# Reading a nanobody interface, round by round

The surface this nanobody covers is a helix bearing both greasy and polar side chains, together with the exposed edge of a nearby strand and adjoining loops. It belongs to a Spiroplasma protein, the N-acetylglucosamine-specific IIC component of the PTS system, and the sequence may represent just one domain. Every structure and binding outcome here is a computed prediction, with no assay behind it.

Target: MAESIVDIVKIDNILKVENCSTRLRLTVKNNKDGIEDKDLKALGIYGIKRLGDQGLQLIIGTDVEHVANEVQTLFLINEKNTNMNKKET

Starting nanobody: QVQLQESGGGLVQPGGSLTLSCAASGYTDSIAAIGWFRQAPGKENEGVAAINWKGGTTTYADSVKGRFTISRDNAKDTVYLRMNSLKPEDTAIYYCASIIAEGGTVERDPYWGQGTQVTVSS

The two are predicted to dock like this:
Amino acid sequence: MAESIVDIVKIDNILKVENCSTRLRLTVKNNKDGIEDKDLKALGIYGIKRLGDQGLQLIIGTDVEHVANEVQTLFLINEKNTNMNKKET
Amino acid sequence: QVQLQESGGGLVQPGGSLTLSCAASGYTDSIAAIGWFRQAPGKENEGVAAINWKGGTTTYADSVKGRFTISRDNAKDTVYLRMNSLKPEDTAIYYCASIIAEGGTVERDPYWGQGTQVTVSS
């Protein structure tokens, strides 16, 4: 599930990740372009809420912690803008 | 804040093995995930492996799958990268990095270690 969510939302679009008991809560650059409710619901997501232009909440249910954990590892391993190039100054 | 210290780098022949360690200190309860990255001279930074701190979920780059293993020791707040079947193209400075959960929110801006050199050469 987590890889499919990231495929739809795009890893470079995601700024922040958090979860509660049933929801994955994303902060994104753009919560509209290429992010279709039907595609997310096809993954088994019960509901989608957009908050402003940058809030995206996915109602996943009790498996949300496992999904959030996987998103976090994908978030880290795909980091392209690293501070290590900037540490030398 | 979280502080990371890498160790275990060195010179190794092709086909050899090394294990890198990343010791975390400071606000380690806030760690969401730790990963290893590498940067060869003149090349972009490449993510190598990551492990989720709580659940232990692992992710690997395709270039190292089957050769590298990431693991953790929660009691020591340490993450390991076991590297087998090393090739000259694995030569790089290896960095560990962590992302943290602050108030339950994980942000993109990782905390970086100092780096450890791995050289694979005949």

Numbering runs sequentially along each chain and follows no antibody convention. The target's helix presents Asn69, Gln72, Thr73, Phe75, Leu76 and Ile77, and its strand runs from Leu15 to Glu18. The nanobody's CDR2 loop meets the helix, while CDR3 bridges helix and strand. Each round makes substitutions in the nanobody's working design, the best version so far.

## Round 1

Q: Asn52 in CDR2, which hydrogen-bonds to the target's Gln72, goes to Phe. In CDR3, Ile99, against target Gln72, Phe75 and Leu76, goes to Ala, and Gly103, grazing Glu18, to Ser. What is the predicted effect on binding?

A: Unfavourable: binding suffers. No reliable complex emerges, and the starting design stays. Losing a hydrogen bond or greasy packing could each be responsible.

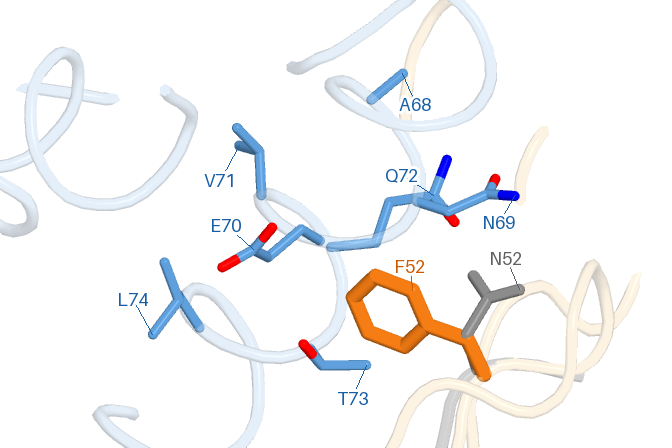
Asn52 to Phe, overlaid on the earlier pose near Asn69 and Gln72, with the old side chain gray, the new one orange and target residues blue. Here and below, any dashes link polar atoms that lie close in one sampled model; only those that persist from model to model count as bonds in the text.

## Round 2

Q: Ile99 to Val, alone, shortens the side chain touching target Gln72, Phe75 and Leu76. Does predicted binding go up, go down or stay flat?

A: Up, by a lot, and Val99 enters the working design. It keeps Phe75 and Leu76 but releases Gln72, while the nanobody's Ala50 gains target Ile77. A smaller, still greasy branch may let the helix seat better, though the contacts hardly explain so large a gain.

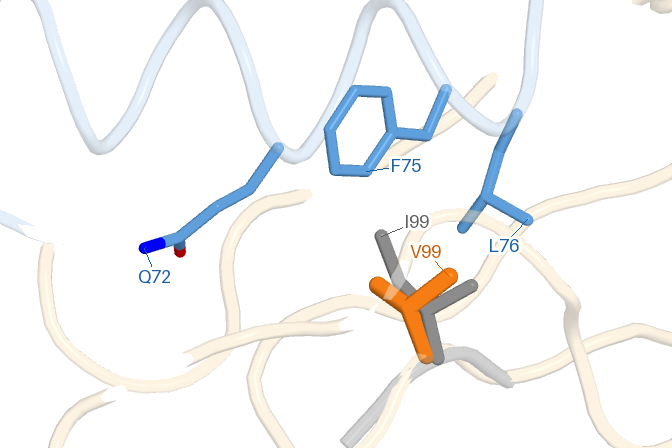
Ile99 to Val beside Gln72, Phe75 and Leu76.

## Round 3

Q: In CDR3, Ala97, brushing target Leu76, goes to Phe. Val106 to Arg and Arg108 to Val replace residues that pair backbones with target Val17 and Leu15, respectively, and pack on Phe75. Is this a predicted upgrade or downgrade?

A: A large downgrade, with no dependable pose. Disturbing both residues that grip the strand is a plausible cause, but Phe97 could also crowd the helix.

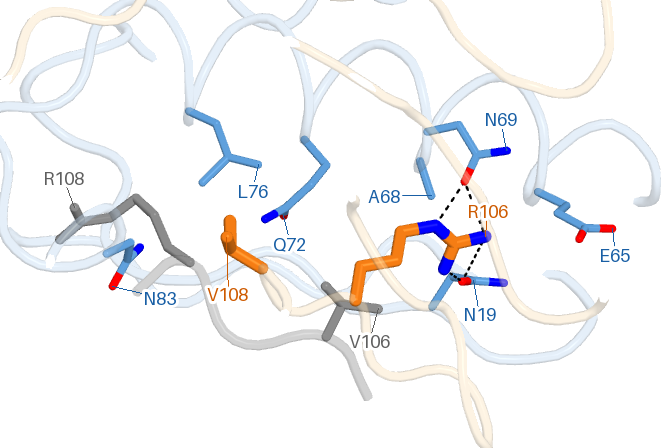
Val106 to Arg and Arg108 to Val, with Asn69, Gln72 and Leu76.

## Round 4

Q: Gly35 to Phe enlarges a CDR1 residue that just reaches target Leu76. Thr59 to Asn replaces a CDR2 residue that hydrogen-bonds to Thr73 and packs on Ile77. If built, would this be expected to beat the working design?

A: Probably not; it would fall far short. The nanobody is not placed with confidence. A ring may not fit where glycine sits, though Asn59 cannot be cleared.

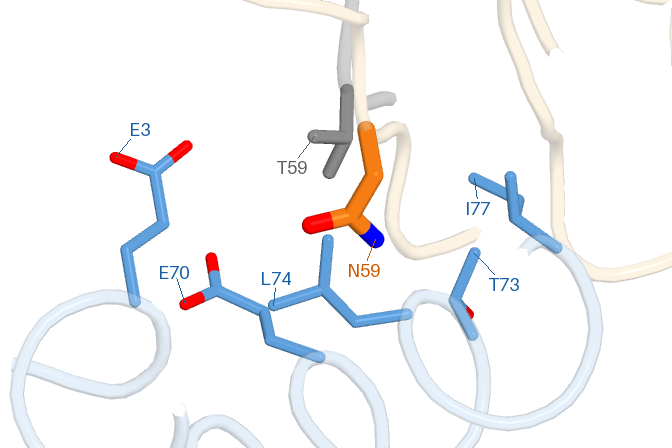
Thr59 to Asn near Thr73 and Ile77.

## Round 5

Q: Ala97, at the fringe of target Leu76, goes to Trp. Arg108, which hydrogen-bonds to the backbone of target Ile11 and Ile14, goes to Asn. Can this out-bind the working design in the prediction?

A: No, it falls well short and yields no trustworthy complex. Asn is probably too short for arginine's reach, and Trp may be too bulky.

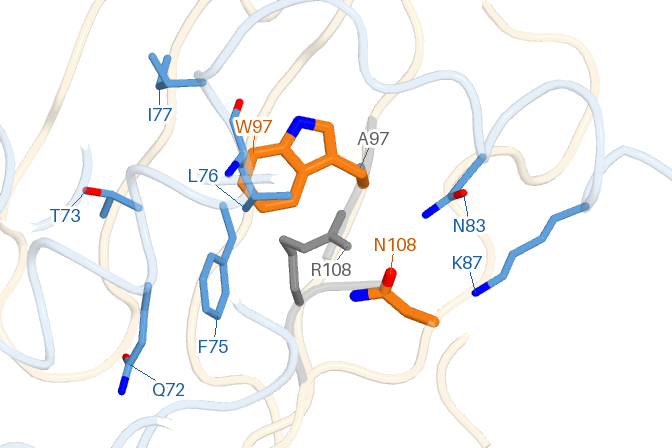
Arg108 to Asn and Ala97 to Trp, overlaid on the earlier pose near Phe75 and Leu76.

## Round 6

Q: Val99, on target Phe75 and Leu76, goes to Thr. Val106, paired with Val17 and resting on Gln72 and Phe75, goes to Ile. The claim is that predicted binding improves. Agree or disagree?

A: Disagree; it is much worse, and the pose is uncertain. One substitution adds polarity and the other bulk, and either might upset the packing around Phe75.

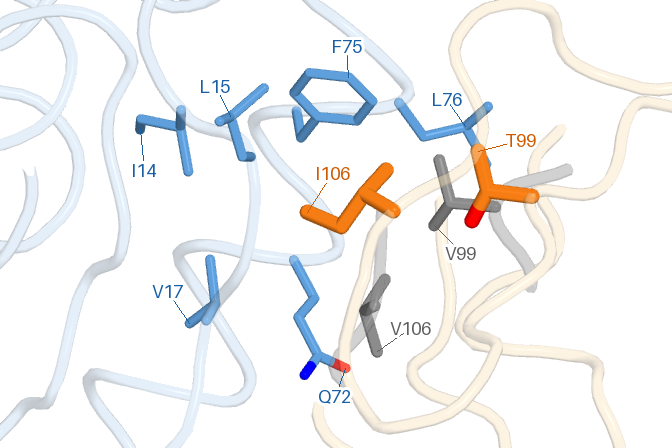
Val106 to Ile and Val99 to Thr around Val17, Phe75 and Leu76.

## Round 7

Q: Glu107 to Arg reverses the charge of a CDR3 residue lying against target Lys16. How would you characterise the predicted effect?

A: Neutral: binding is about the same, so Glu107 stays. Arg107 still packs on Lys16 despite their like charges, suggesting that the side chain's length matters more than its charge.

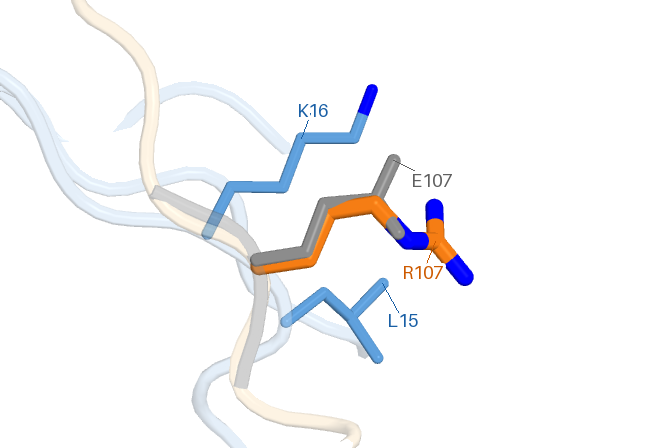
Glu107 to Arg beside Leu15 and Lys16.

## Round 8

Q: Ala32 to Val enlarges a CDR1 residue in faint contact with target Gln72. Up, down or flat for predicted binding?

A: Down, steeply, with no convincing pose. So slight a contact explains little; perhaps a branched side chain distorts CDR1 or crowds its neighbours.

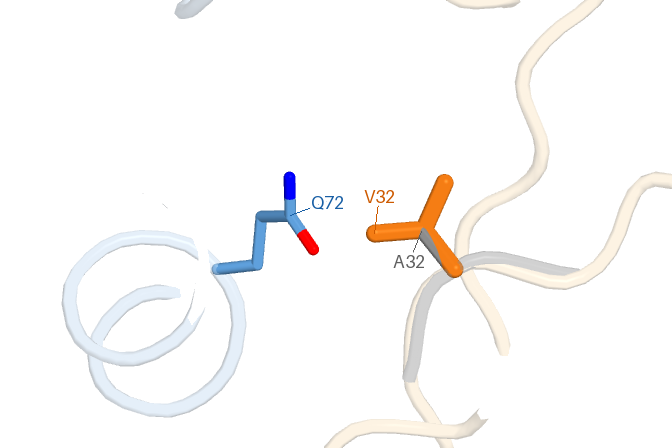
Ala32 to Val, overlaid on the earlier pose near Gln72.

## Round 9

Q: Glu107 to Gly removes the side chain that packs on target Lys16. Is the modelled result an upgrade or a downgrade?

A: A downgrade. Gly107 only skims Leu15, Lys16 and Phe75, and the nanobody's Val99 loses Phe75. Since Glu and Arg both serve, a long side chain probably supplies useful packing, while glycine may loosen the loop.

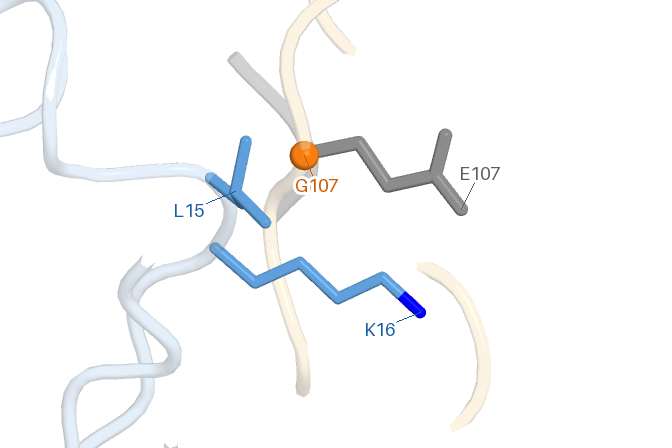
Glu107 to Gly beside Leu15 and Lys16.

## Round 10

Q: Ala32, grazing target Gln72, goes to Ile. Thr59, on Thr73 and Ile77, goes to Tyr, as does CDR3's Asp109, which brushes Lys87. Would you expect this to beat the working design?

A: Probably not; it would trail badly, and no firm pose appears. Round 8 makes Ile32 a suspect, leaving the tyrosines unjudged.

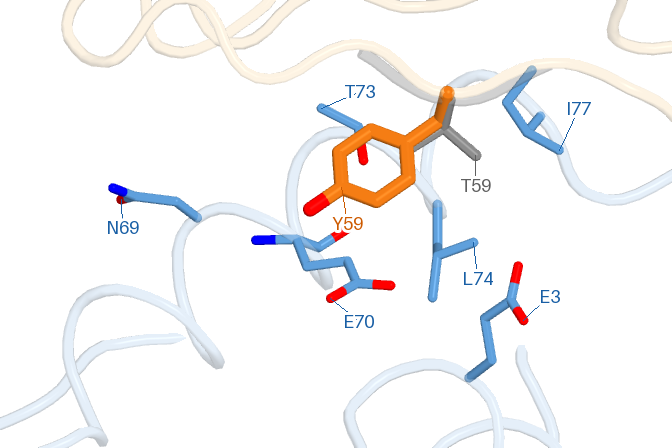
Thr59 to Tyr, overlaid on the earlier pose near Glu70, Thr73 and Ile77.

## Round 11

Q: Val99 to Thr, now alone, swaps a methyl for a hydroxyl against target Phe75 and Leu76. Can it out-bind the working design, as modelled?

A: No, it falls far short. Thr99 keeps only Leu76, and the nanobody's Arg108 loses its backbone bond to Leu15. The shapes are nearly identical, so this greasy patch probably penalises the polar group.

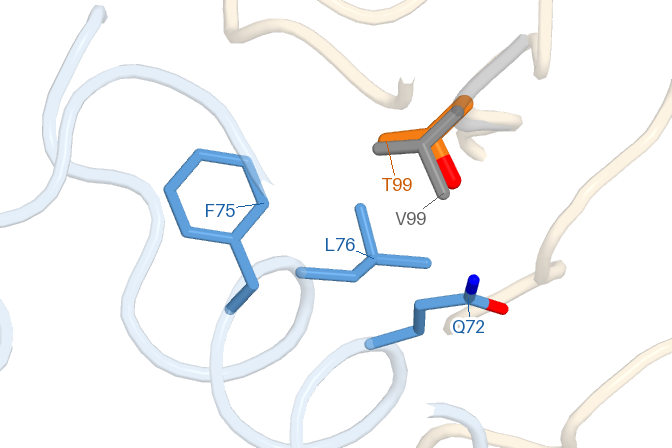
Val99 to Thr beside Gln72, Phe75 and Leu76.

## Round 12

Q: Val106, touching target Val17, Gln72 and Phe75, goes to Ile, and Glu107, on Lys16, goes to Arg. Someone claims this is a better predicted binder. Do you agree?

A: Disagree; it is far worse, without a credible pose. Arg107 is harmless alone, so suspicion falls on Ile106, whose extra carbon may not fit between strand and helix.

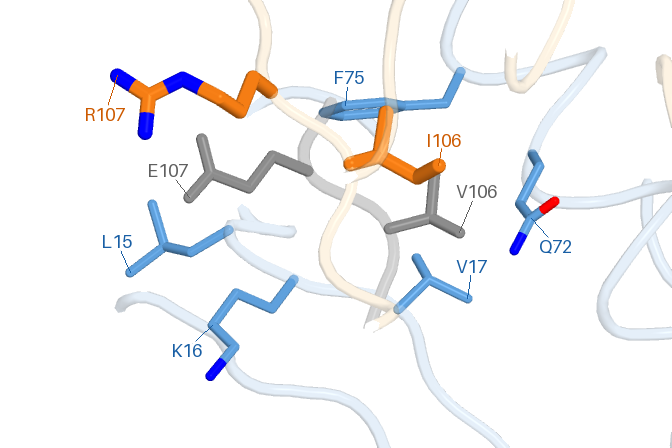
Val106 to Ile and Glu107 to Arg near Lys16, Val17 and Phe75.

## Round 13

Q: In CDR3, Thr105, which touches target Lys16 and hydrogen-bonds to Glu18, goes to Ser. Glu107, on Lys16, goes to Arg, and Pro110, on Leu76, to Phe. What happens to predicted binding?

A: The effect is favourable, and all three join the working design. Ser105 packs on Glu18, Arg107 stays on Lys16, and Phe110 covers Phe75, Leu76 and Glu79. The nanobody's Arg108 adds a bond to Asp12's backbone, while Val99 and Val106 let go of Phe75. A ring on the greasy patch plausibly helps, but its share is not isolated.

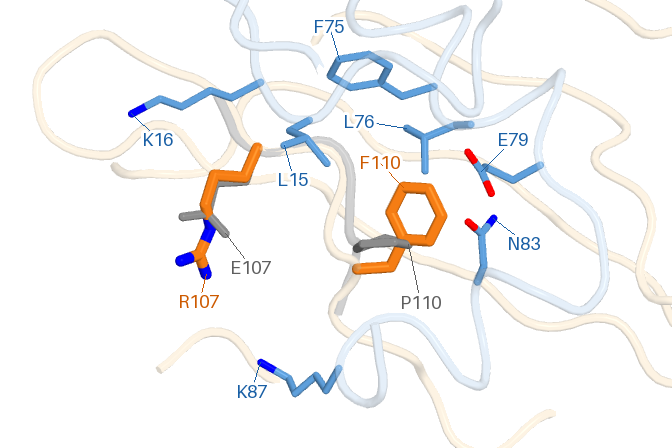
Pro110 to Phe and Glu107 to Arg, with Lys16, Phe75, Leu76 and Glu79.

## Round 14

Q: Ser105, on target Glu18, goes to Phe. Val106, paired with Val17 and packed on Gln72, goes to Glu. Is predicted binding up, down or flat?

A: Sharply down, with no reliable placement. Burying a charge at position 106 would probably be costly, though Phe105 may contribute.

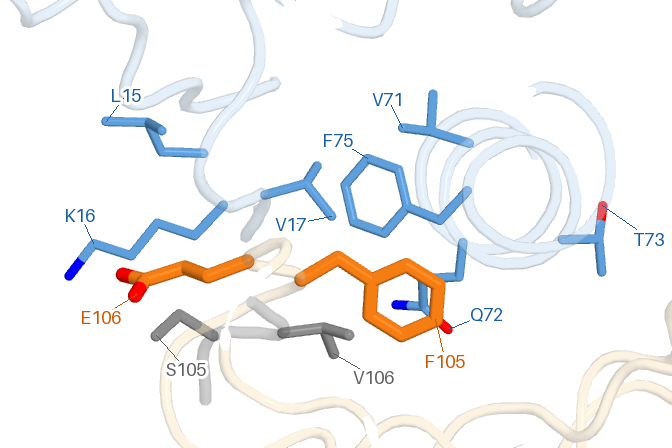
Val106 to Glu and Ser105 to Phe, overlaid on the earlier pose near Val17, Gln72 and Phe75.

## Round 15

Q: In CDR2, Asn52, touching target Asn69 and Gln72, goes to Lys, and Thr59, touching Thr73 and Ile77, goes to Arg. Does the prediction make this an upgrade or a downgrade?

A: An upgrade, and both carry forward. Lys52 hydrogen-bonds to Asn69 and Gln72. Arg59 keeps the Thr73 bond, packs on Leu74 and Ile77, and forms salt bridges with Glu3 and Glu70. Long, positive side chains seem to suit this polar, acidic flank, although the credit cannot be divided.

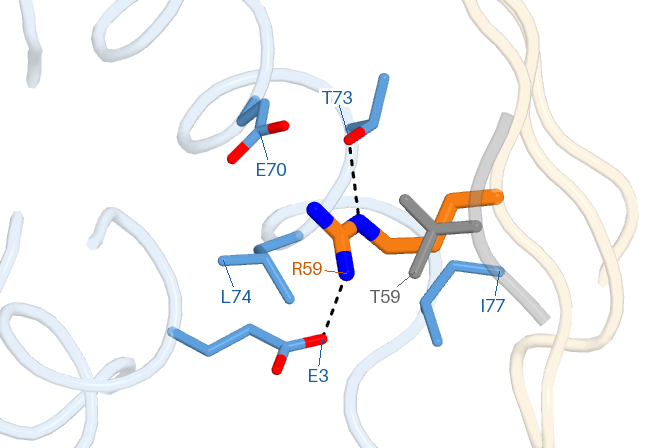
Thr59 to Arg among Glu3, Glu70, Thr73 and Ile77.

## Round 16

Q: Arg108 to Trp replaces the residue that bonds to the backbone of target Ile11, Asp12 and Ile14 and packs on Phe75. Would this be expected to beat the working design?

A: Probably not; it would fall far behind, with no confident complex. A rigid ring likely cannot copy the way arginine's tip donates hydrogen bonds to backbone carbonyls.

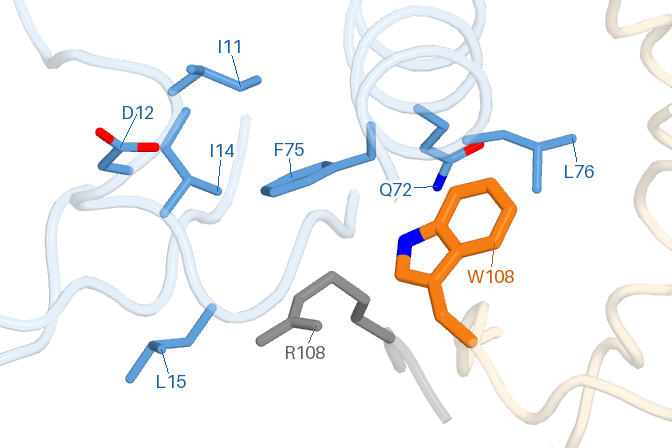
Arg108 to Trp near Ile11, Asp12, Ile14 and Phe75.

## Round 17

Q: Gly35, at the edge of target Leu76, and Arg108, bonded to the backbone around Asp12, both go to Phe. Can this variant come out ahead in predicted binding?

A: No, it loses heavily and finds no secure pose. Phe108 has no side-chain hydrogen bond to offer, and Phe35 may again be too large.

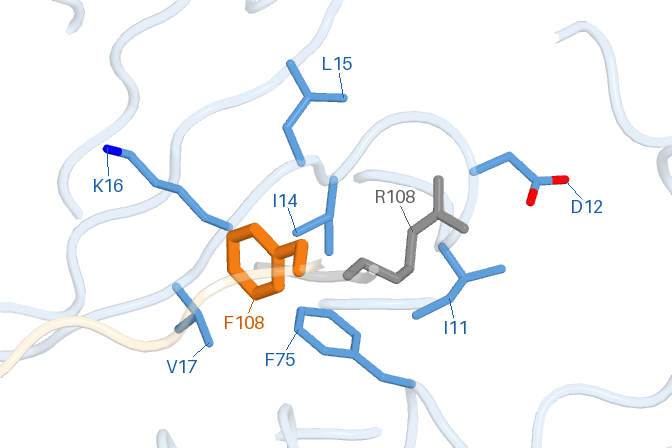
Arg108 to Phe, overlaid on the earlier pose near Ile11, Asp12 and Ile14.

## Round 18

Q: Lys52, bonded to target Asn69 and Gln72, goes to His. Arg59, bridging Glu3 and Glu70, goes to Phe, and Ser105, on Glu18, to Arg. The claim is stronger predicted binding. Agree or disagree?

A: Disagree; it is much weaker. His52 keeps Asn69 but loses Gln72. Phe59 still packs, without the salt bridges or the Thr73 bond, and Arg105 brings positive charge near Lys16. Together these suggest that packing alone does not satisfy this flank.

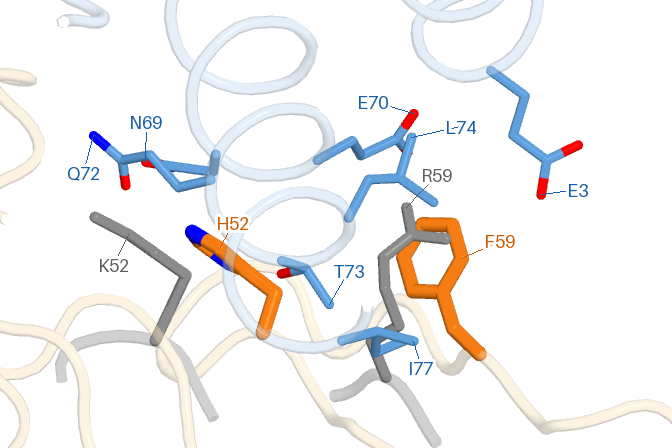
Arg59 to Phe and Lys52 to His, with Glu3, Asn69, Glu70 and Gln72.

## Round 19

Q: Phe110 to Tyr adds a hydroxyl to the ring on target Phe75 and Leu76. How does predicted binding respond?

A: It is essentially unaltered, and Phe110 stays. Tyr110 keeps the packing, reaches Glu79 and hydrogen-bonds to Phe75's backbone. That bond may only repay the cost of taking the hydroxyl out of water.

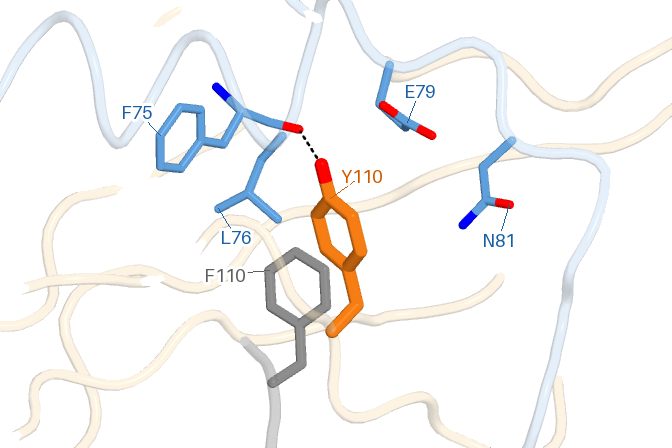
Phe110 to Tyr beside Phe75, Leu76 and Glu79.

## The resulting design

The best design is that of round 15, combining Asn52 to Lys, Thr59 to Arg, Ile99 to Val, Thr105 to Ser, Glu107 to Arg and Pro110 to Phe. It is predicted to bind far better than the start, with a confidently modelled interface.

Final nanobody: QVQLQESGGGLVQPGGSLTLSCAASGYTDSIAAIGWFRQAPGKENEGVAAIKWKGGTTRYADSVKGRFTISRDNAKDTVYLRMNSLKPEDTAIYYCASVIAEGGSVRRDFYWGQGTQVTVSS

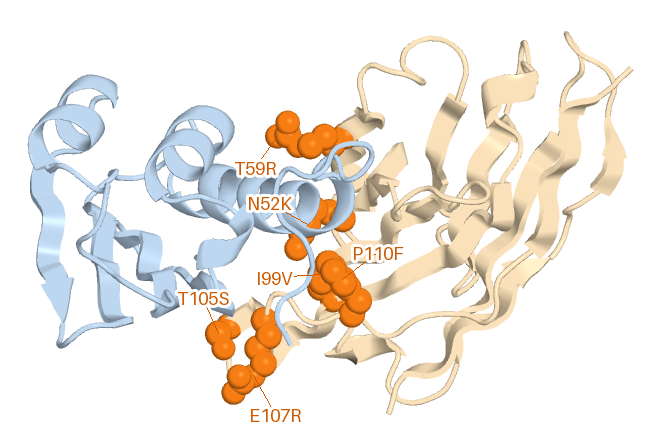
The final complex, with the target pale blue, the nanobody pale orange and the changed side chains as orange spheres.

## What this target wants

On the target's Phe75 and Leu76, the predictions favor greasy partners: a compact Val at nanobody position 99 and an aromatic ring, Phe or Tyr, at 110. Along the strand they favor Val106 and Arg108, which pair with the backbone of Val17 and Leu15, with the arginine's tip reaching Ile11, Asp12 and Ile14. Position 107 appears to need a long side chain of either charge against Lys16. On the helix's polar flank they favor Lys52 and Arg59 together, engaging Asn69, Gln72, Thr73, Glu3 and Glu70.

The predictions argue against polarity at 99, glycine at 107, enlarging Ala32, and replacing Val106 or Arg108. Large rings at 35 and 97 also look risky, though they appear only alongside other substitutions.